The target is the COX assembly mitochondrial protein from Malassezia: MSSENKSRVMSNREYDRFLKDKKLEAFKRCDPLVQEFVHCSQNRLLSVAWACRQQNRNMFNCLREYMSDEAMAKAEKEYLDKNRPSS

The starting binder is a nanobody of 121 residues: QVQLQESGGGLVQAGGSLRLSCAASGRPDVIPLSGWYRQAPGKERELVATIMPLDATEYADSVRGRFTIARDNAKNTVYLQMNSLNPEDTAVYYCNAFEVDIGKKRVYIYWGQGTQVTVSS

In silico complex, binder last:
């Protein structure tokens, strides 16, 4: 019976909260580009992704830097190390 | 898929107040980047207020100082507090929400069905 190994795994609810927090952190770091995208999108009803594709690309290039598979794996490990340290 | 449901519209006398709600369901990862728009009969839809992921807000000049947008992330709900209403505020009010899927590099935009606000003098 190894309940400590299970404690090193986030529940679905915990992971959802962790993911939302990391997405908001990425938006914080990329705020100027997010605002440019938002301002481009405000008067458009159709195909915002097409009509604002440069602003969209700029925003995603920034967001991806903070939320790549590698960055997320590192952040998850750091979260577990801080909140569920193993002995 | 995200579904948005507006509520809180109705008939109110000039000078009165209403609070609109926009509740999101279906996806817990919807980005809290959303806005309120309105469309009066015979007019184009216009932006009323926007709230960004970091709670920065922007308002149309016609509502600045009278309307306040706010978000409750625990309830996945965005509110529009409308004070000092006048007949020119009569419109169908729509909320939207953006879902930013970083993995798929896509933005999805969802709209509610709208809620009628009627301000009588």
């Amino acid at each position: 019976m190894s309940s400590e190994n299970k404690s090193r795994v986030m529940s679905n609810r915990e992971y959802d909260r962790f993911l939302k927090d990391k997405k908001l952190e990425a938006f914080k770091r990329c705020d100027p580009l997010v605002q440019e995208f938002v301002h481009c999108s405000q008067n458009r009803l159709l195909s915002v992704a097409w009509a604002c594709r440069q602003q969209n690309r700029n925003m995603f290039n920034c967001l991806r830097e903070y939320m790549s598979d590698e960055a997320m794996a590192k952040a998850e490990k750091e979260y577990l190390d801080k909140n569920r340290p193993s002995s | 898929q995200v579904q948005l449901q507006e509520s809180g519209g109705g008939l109110v006398q000039a000078g009165g107040s209403l609070r609109l709600s926009c509740a999101a369901s279906g996806r817990p990862d919807v980005i809290p980047l959303s806005g309120w728009y309105r469309q009066a009969p015979g007019k184009e839809r216009e932006l009323v207020a926007t709230i960004m992921p970091l709670d920065a807000t922007e308002y149309a000049d016609s509502v600045r100082g009278r309307f306040t947008i706010a978000r409750d992330n625990a309830k996945n709900t965005v509110y529009l507090q409308m004070n000092s209403l006048n007949p020119e505020d009569t419109a169908v009010y729509y909320c939207n929400a953006f879902e930013v899927d970083i993995g798929k590099k896509r933005v999805y935009i969802y709209w509610g069905q709208g809620t009628q606000v009627t301000v009588s003098s």

The site is mostly helical. It presents hydrophobic side chains, including F27, F37, V38, F60 and L63, among polar ones such as K23, D31, Q35 and R64. Residues are numbered sequentially along each chain, without an antibody numbering scheme. Each mutant is compared with the template, the best design so far, which is initially the starting nanobody. All structures and outcomes are computed predictions, untested by experiment.

We begin with I31R+K105Y. Binder I31, in CDR1, rests on target K23 and F27, while K105, in CDR3, lies against the similarly charged target R64. Predicted binding is about the same, so the template stays. Y105 touches target F60 and hydrogen-bonds to R64, but R31 finds no steady partner. A gain in one loop may offset a loss in the other.

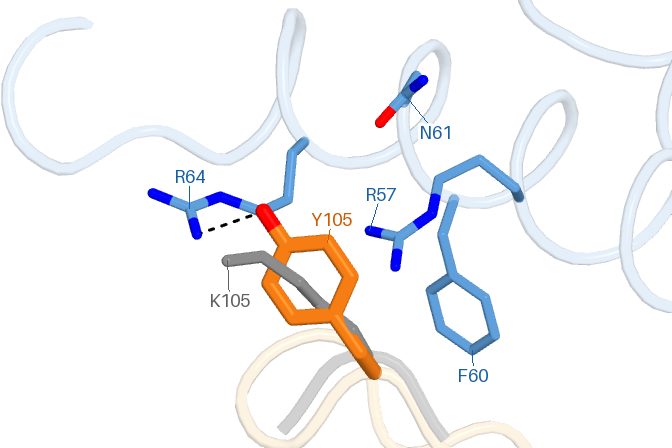
K105Y beside target R57, F60, N61 and R64, with the old side chain gray, the new one orange and target residues blue. Throughout, dashed lines are the polar contacts of just the one model drawn; some don't hold up in repeat predictions, and the text doesn't count them.

P53A replaces a CDR2 proline that contacts target F27. Predicted binding hardly moves, and the proline is kept. A53 only grazes target L24, and binder V30 takes over from I31 against K23 and F27, suggesting that CDR1 can cover this patch in different ways.

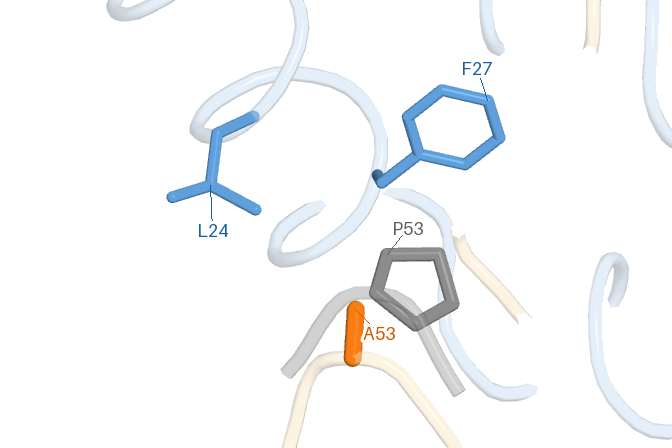
P53A with target L24 and F27.

In I31L+M52Y+I109F, the original residues meet target K23 and F27 (I31), Q35 and V38 (M52, in CDR2), and V48 (I109, in CDR3). The mutant matches the template in predicted binding and is set aside. L31 has no stable contact, Y52 keeps the methionine's partners, and F109 adds target F37. The separate effects could be small or could cancel.

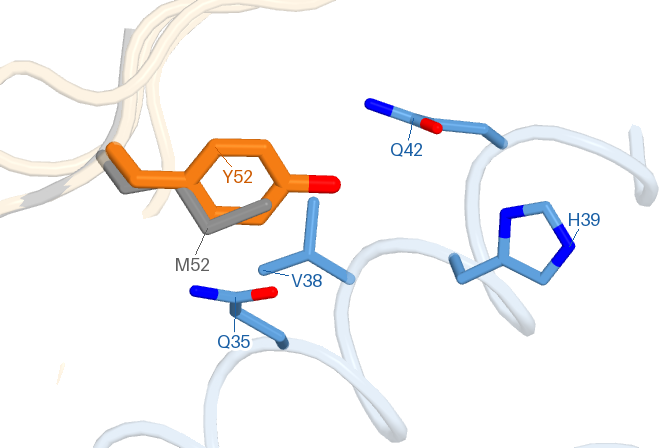
M52Y with target Q35, V38, H39 and Q42.

I31Y+L54F+V100S alters all three loops. Besides I31 on target K23 and F27, it replaces L54, on K28 and D31, and V100, which touches F27 and F60 and makes a backbone hydrogen bond to K23. Predicted binding is weaker, and the template stands. The nanobody cannot be placed reliably. Putting a polar serine against aromatic rings is a plausible cost, but it is not tested alone.

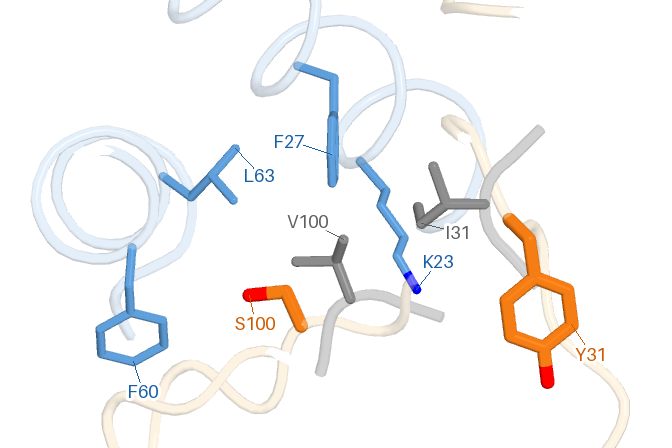
V100S and I31Y with target K23, F27, F60 and L63.

D29Y changes a CDR1 aspartate that only brushes target K20 and K23. Predicted binding stays level, so D29 remains. The tyrosine is similarly peripheral, near target D16 and K20. Binder P32 gains contact with target F27 as I31 loses it, apparently an even exchange.

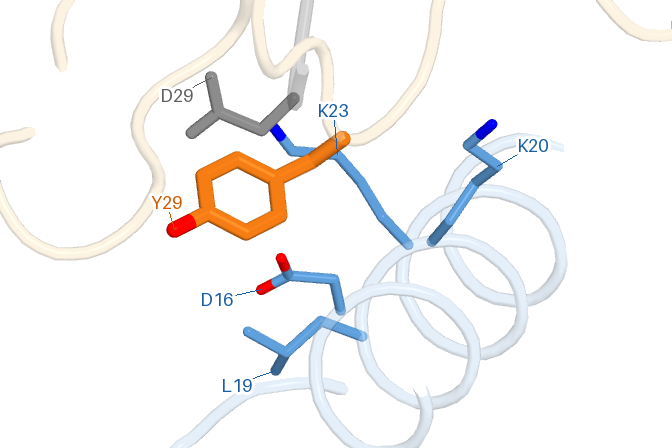
D29Y with target D16, L19, K20 and K23.

I31N+P53A replaces two binder residues that both lean on target F27. There is no real change in predicted binding, and neither mutation is kept. A53 still reaches F27, while N31 makes no lasting contact. The isoleucine at position 31 appears dispensable.

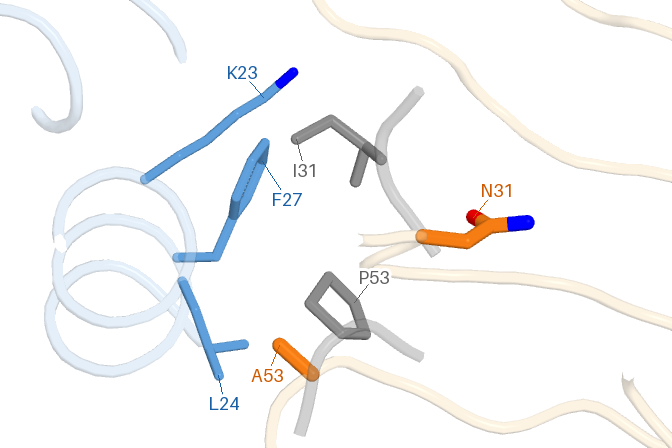
P53A and I31N with target K23, L24 and F27.

L54P+V100I changes the leucine on target K28 and D31 and the valine on target F27 and F60. This mutant is dropped for weaker predicted binding. No dependable binding geometry emerges. Proline may distort CDR2, or position 100 may need valine's particular size and hydrophobicity, which would also fit the serine mutant.

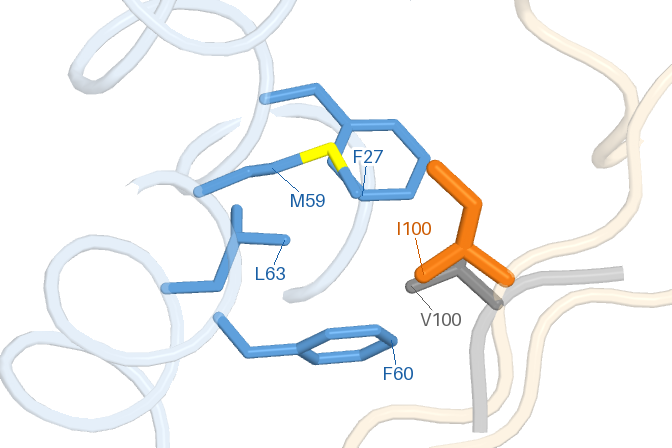
V100I with target F27, M59, F60 and L63.

R106G removes a CDR3 side chain that makes only glancing contact with target F60. Predicted binding is essentially unchanged, as is the template. G106 stays marginal and binder I102 picks up F60, so the arginine probably contributes little.

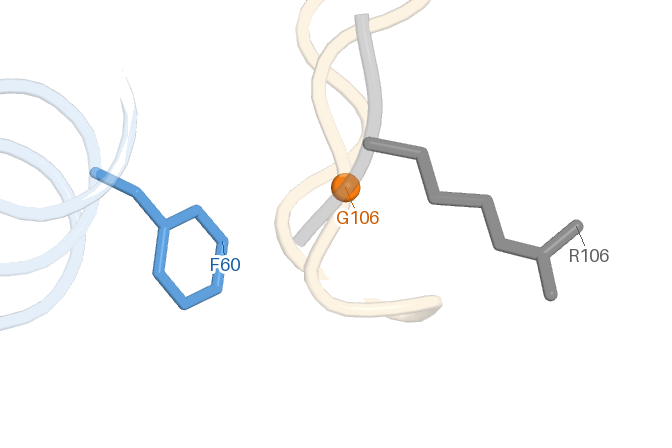
R106G with target F60.

D29P+L33M alters the peripheral binder D29 along with L33, which sits on target V38. Predicted binding is comparable, and the pair is not adopted. P29 has no steady contact, while M33 spreads across target F27, V34 and V38. Binder I109 leaves target V48, which may cancel any benefit of that longer reach.

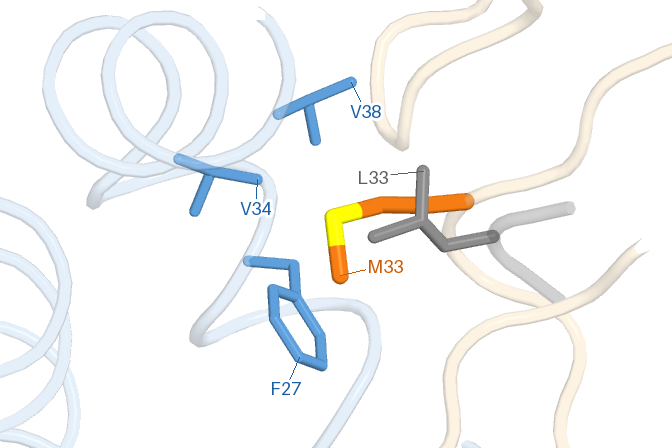
L33M with target F27, V34 and V38.

P28Y+I102W+I109W introduces three large aromatics. Binder P28 hydrogen-bonds through its backbone to target K20, I102 lies on L63 and M67, and I109 meets V48. Predicted binding weakens, and the template is retained. The complex is too uncertain to read contacts from. Crowding by the tryptophans is possible, though no single mutation can be blamed.

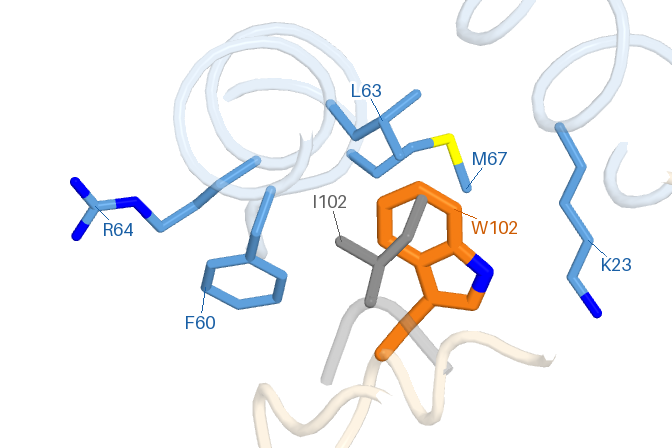
I102W with target K23, F60, L63, R64 and M67.

I109F now appears alone, at the binder position facing target V48. Predicted binding is stronger, and this mutant becomes the template. F109 still contacts V48, so no new partner explains the gain; the ring may simply fill the space better. Its earlier companions, I31L and M52Y, may have masked the benefit.

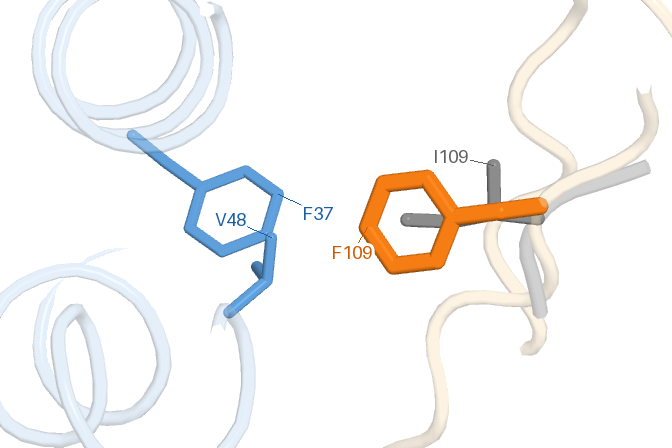
I109F with target F37 and V48.

M52R+L54F+V107A is built on this template, where M52 touches target V38, L54 touches K28, and V107 touches F37 and F60. The result is stronger predicted binding, and all three mutations are carried forward. The nanobody shifts on the target. R52 forms a salt bridge with target D31 and a hydrogen bond to Q35, F54 lies along L24, E25 and K28, and A107 keeps both aromatic partners. Binder Y37 replaces L47 and T50 at target Q42. Charge pairing and broader packing are likely contributors, but their shares are unknown. L54F also occurred in a mutant with weaker predicted binding, so its companions appear to matter.

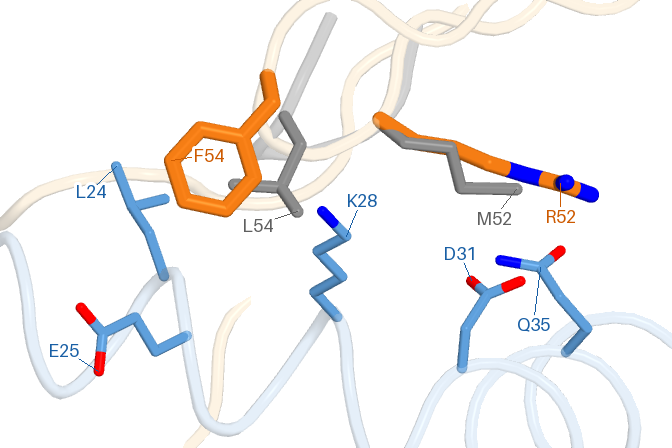
L54F and M52R with target L24, E25, K28, D31 and Q35, the old binder superimposed on the new pose.

R52K+F98W+E99Q changes the arginine paired with target D31 and two CDR3 residues. Binder F98 now contacts target F27, V34, F37, V38 and M59, and E99 forms a salt bridge with K23. Predicted binding is far weaker, so the template holds. Both salt bridges disappear, K52 merely skims Q35, and W98 retains only F37. Lysine keeps the charge but may lack arginine's reach and hydrogen-bonding geometry, and tryptophan may be too bulky for the space that phenylalanine fills.

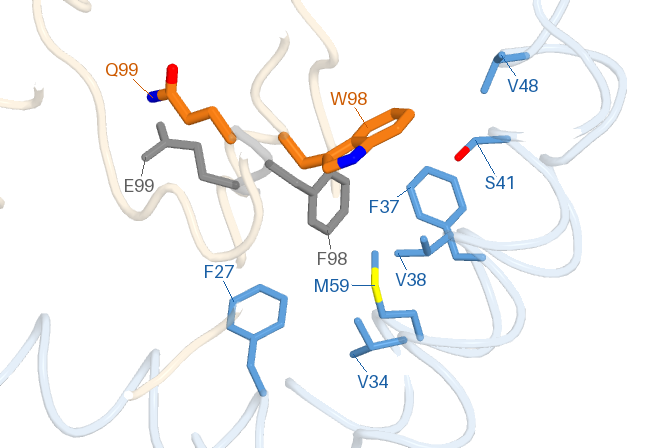
F98W and E99Q with target F27, V34, F37, V38, S41, V48 and M59.

P32A+S34M lies in CDR1, where P32 touches target F27 and S34 has no regular target partner. Predicted binding strengthens, making this the template. A32 still meets F27 and M34 remains without a steady contact, so their own contacts do not explain the result. Elsewhere, binder V30 gains target F27 and both R52 and F54 settle against D31, while a few contacts are lost, including F98 with F27. An indirect adjustment of the loops is a reasonable guess.

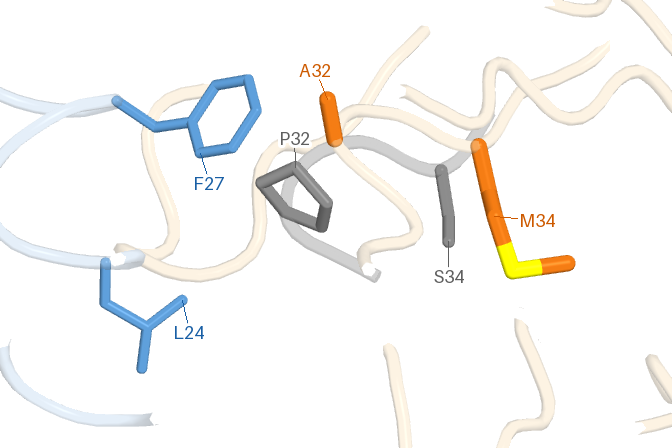
P32A and S34M with target L24 and F27.

L33I swaps the binder leucine on target V38 for its isomer. Predicted binding is weaker, and leucine stays. I33 scarcely reaches Q35 and V38, binder R52 and F54 lose their packing against target D31, and binder E58 loses its hydrogen bond to H39. Since methionine was tolerated here in an earlier double mutant, the trouble may be isoleucine's branch next to the backbone.

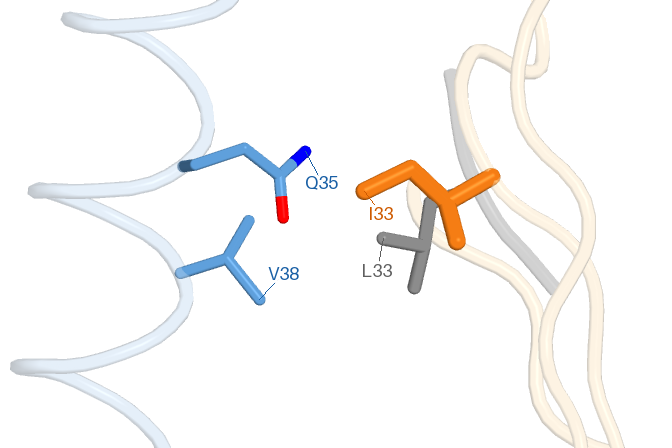
L33I with target Q35 and V38.

R52G+F54L+D101K replaces R52, on target D31 and Q35, F54, on F27, K28 and D31, and D101, in faint contact with F60. Predicted binding is far weaker, and the mutant is discarded. It has no trustworthy placement on the target. Losing the salt bridge and the neighboring ring is a likely cause, though the charge reversal at 101 may contribute.

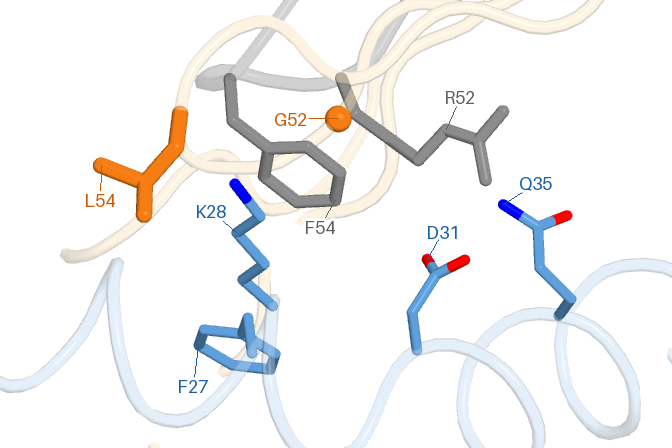
F54L and R52G with target F27, K28, D31 and Q35.

The best design carries P32A+S34M+M52R+L54F+V107A+I109F: QVQLQESGGGLVQAGGSLRLSCAASGRPDVIALMGWYRQAPGKERELVATIRPFDATEYADSVRGRFTIARDNAKNTVYLQMNSLNPEDTAVYYCNAFEVDIGKKRAYFYWGQGTQVTVSS

Its predicted binding is far stronger than that of the starting nanobody, and its interface is modelled with moderate confidence.

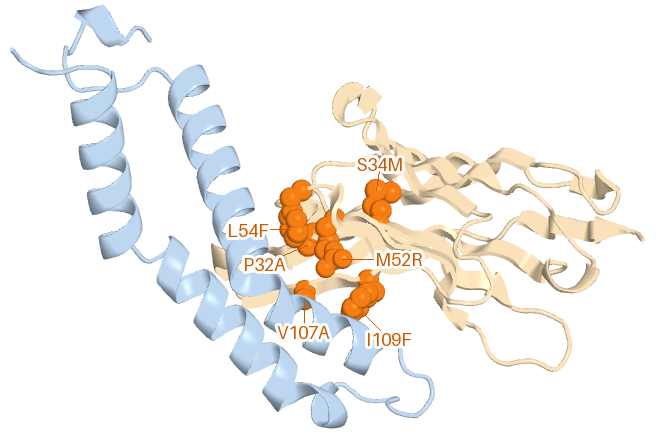
The whole final complex, with the target pale blue, the binder pale orange and side chains that differ from the start as orange spheres.

Against this target, the predictions favor a hydrophobic CDR3 over the helices: binder F98 on target F37, V38 and M59, V100 on F27 and F60, I102 on F27, L63 and M67, and a small A107 on F37 and F60. Phenylalanine at 109, which ends up against target F37 and S41, is the only gain shown by a single mutation. In CDR2 they favor arginine at 52 to pair with target D31, with phenylalanine nearby at 54, although these arrived together with A107. In CDR1 they favor leucine at 33 against target V38 and the pair A32 and M34, while binder positions 29, 31, 53 and 106 appear tolerant in the starting design. They argue against isoleucine at 33 and, on the evidence of combined mutations only, against replacing R52 or V100, removing the charge at 99, putting proline at 54, or putting tryptophan at 98, 102 or 109.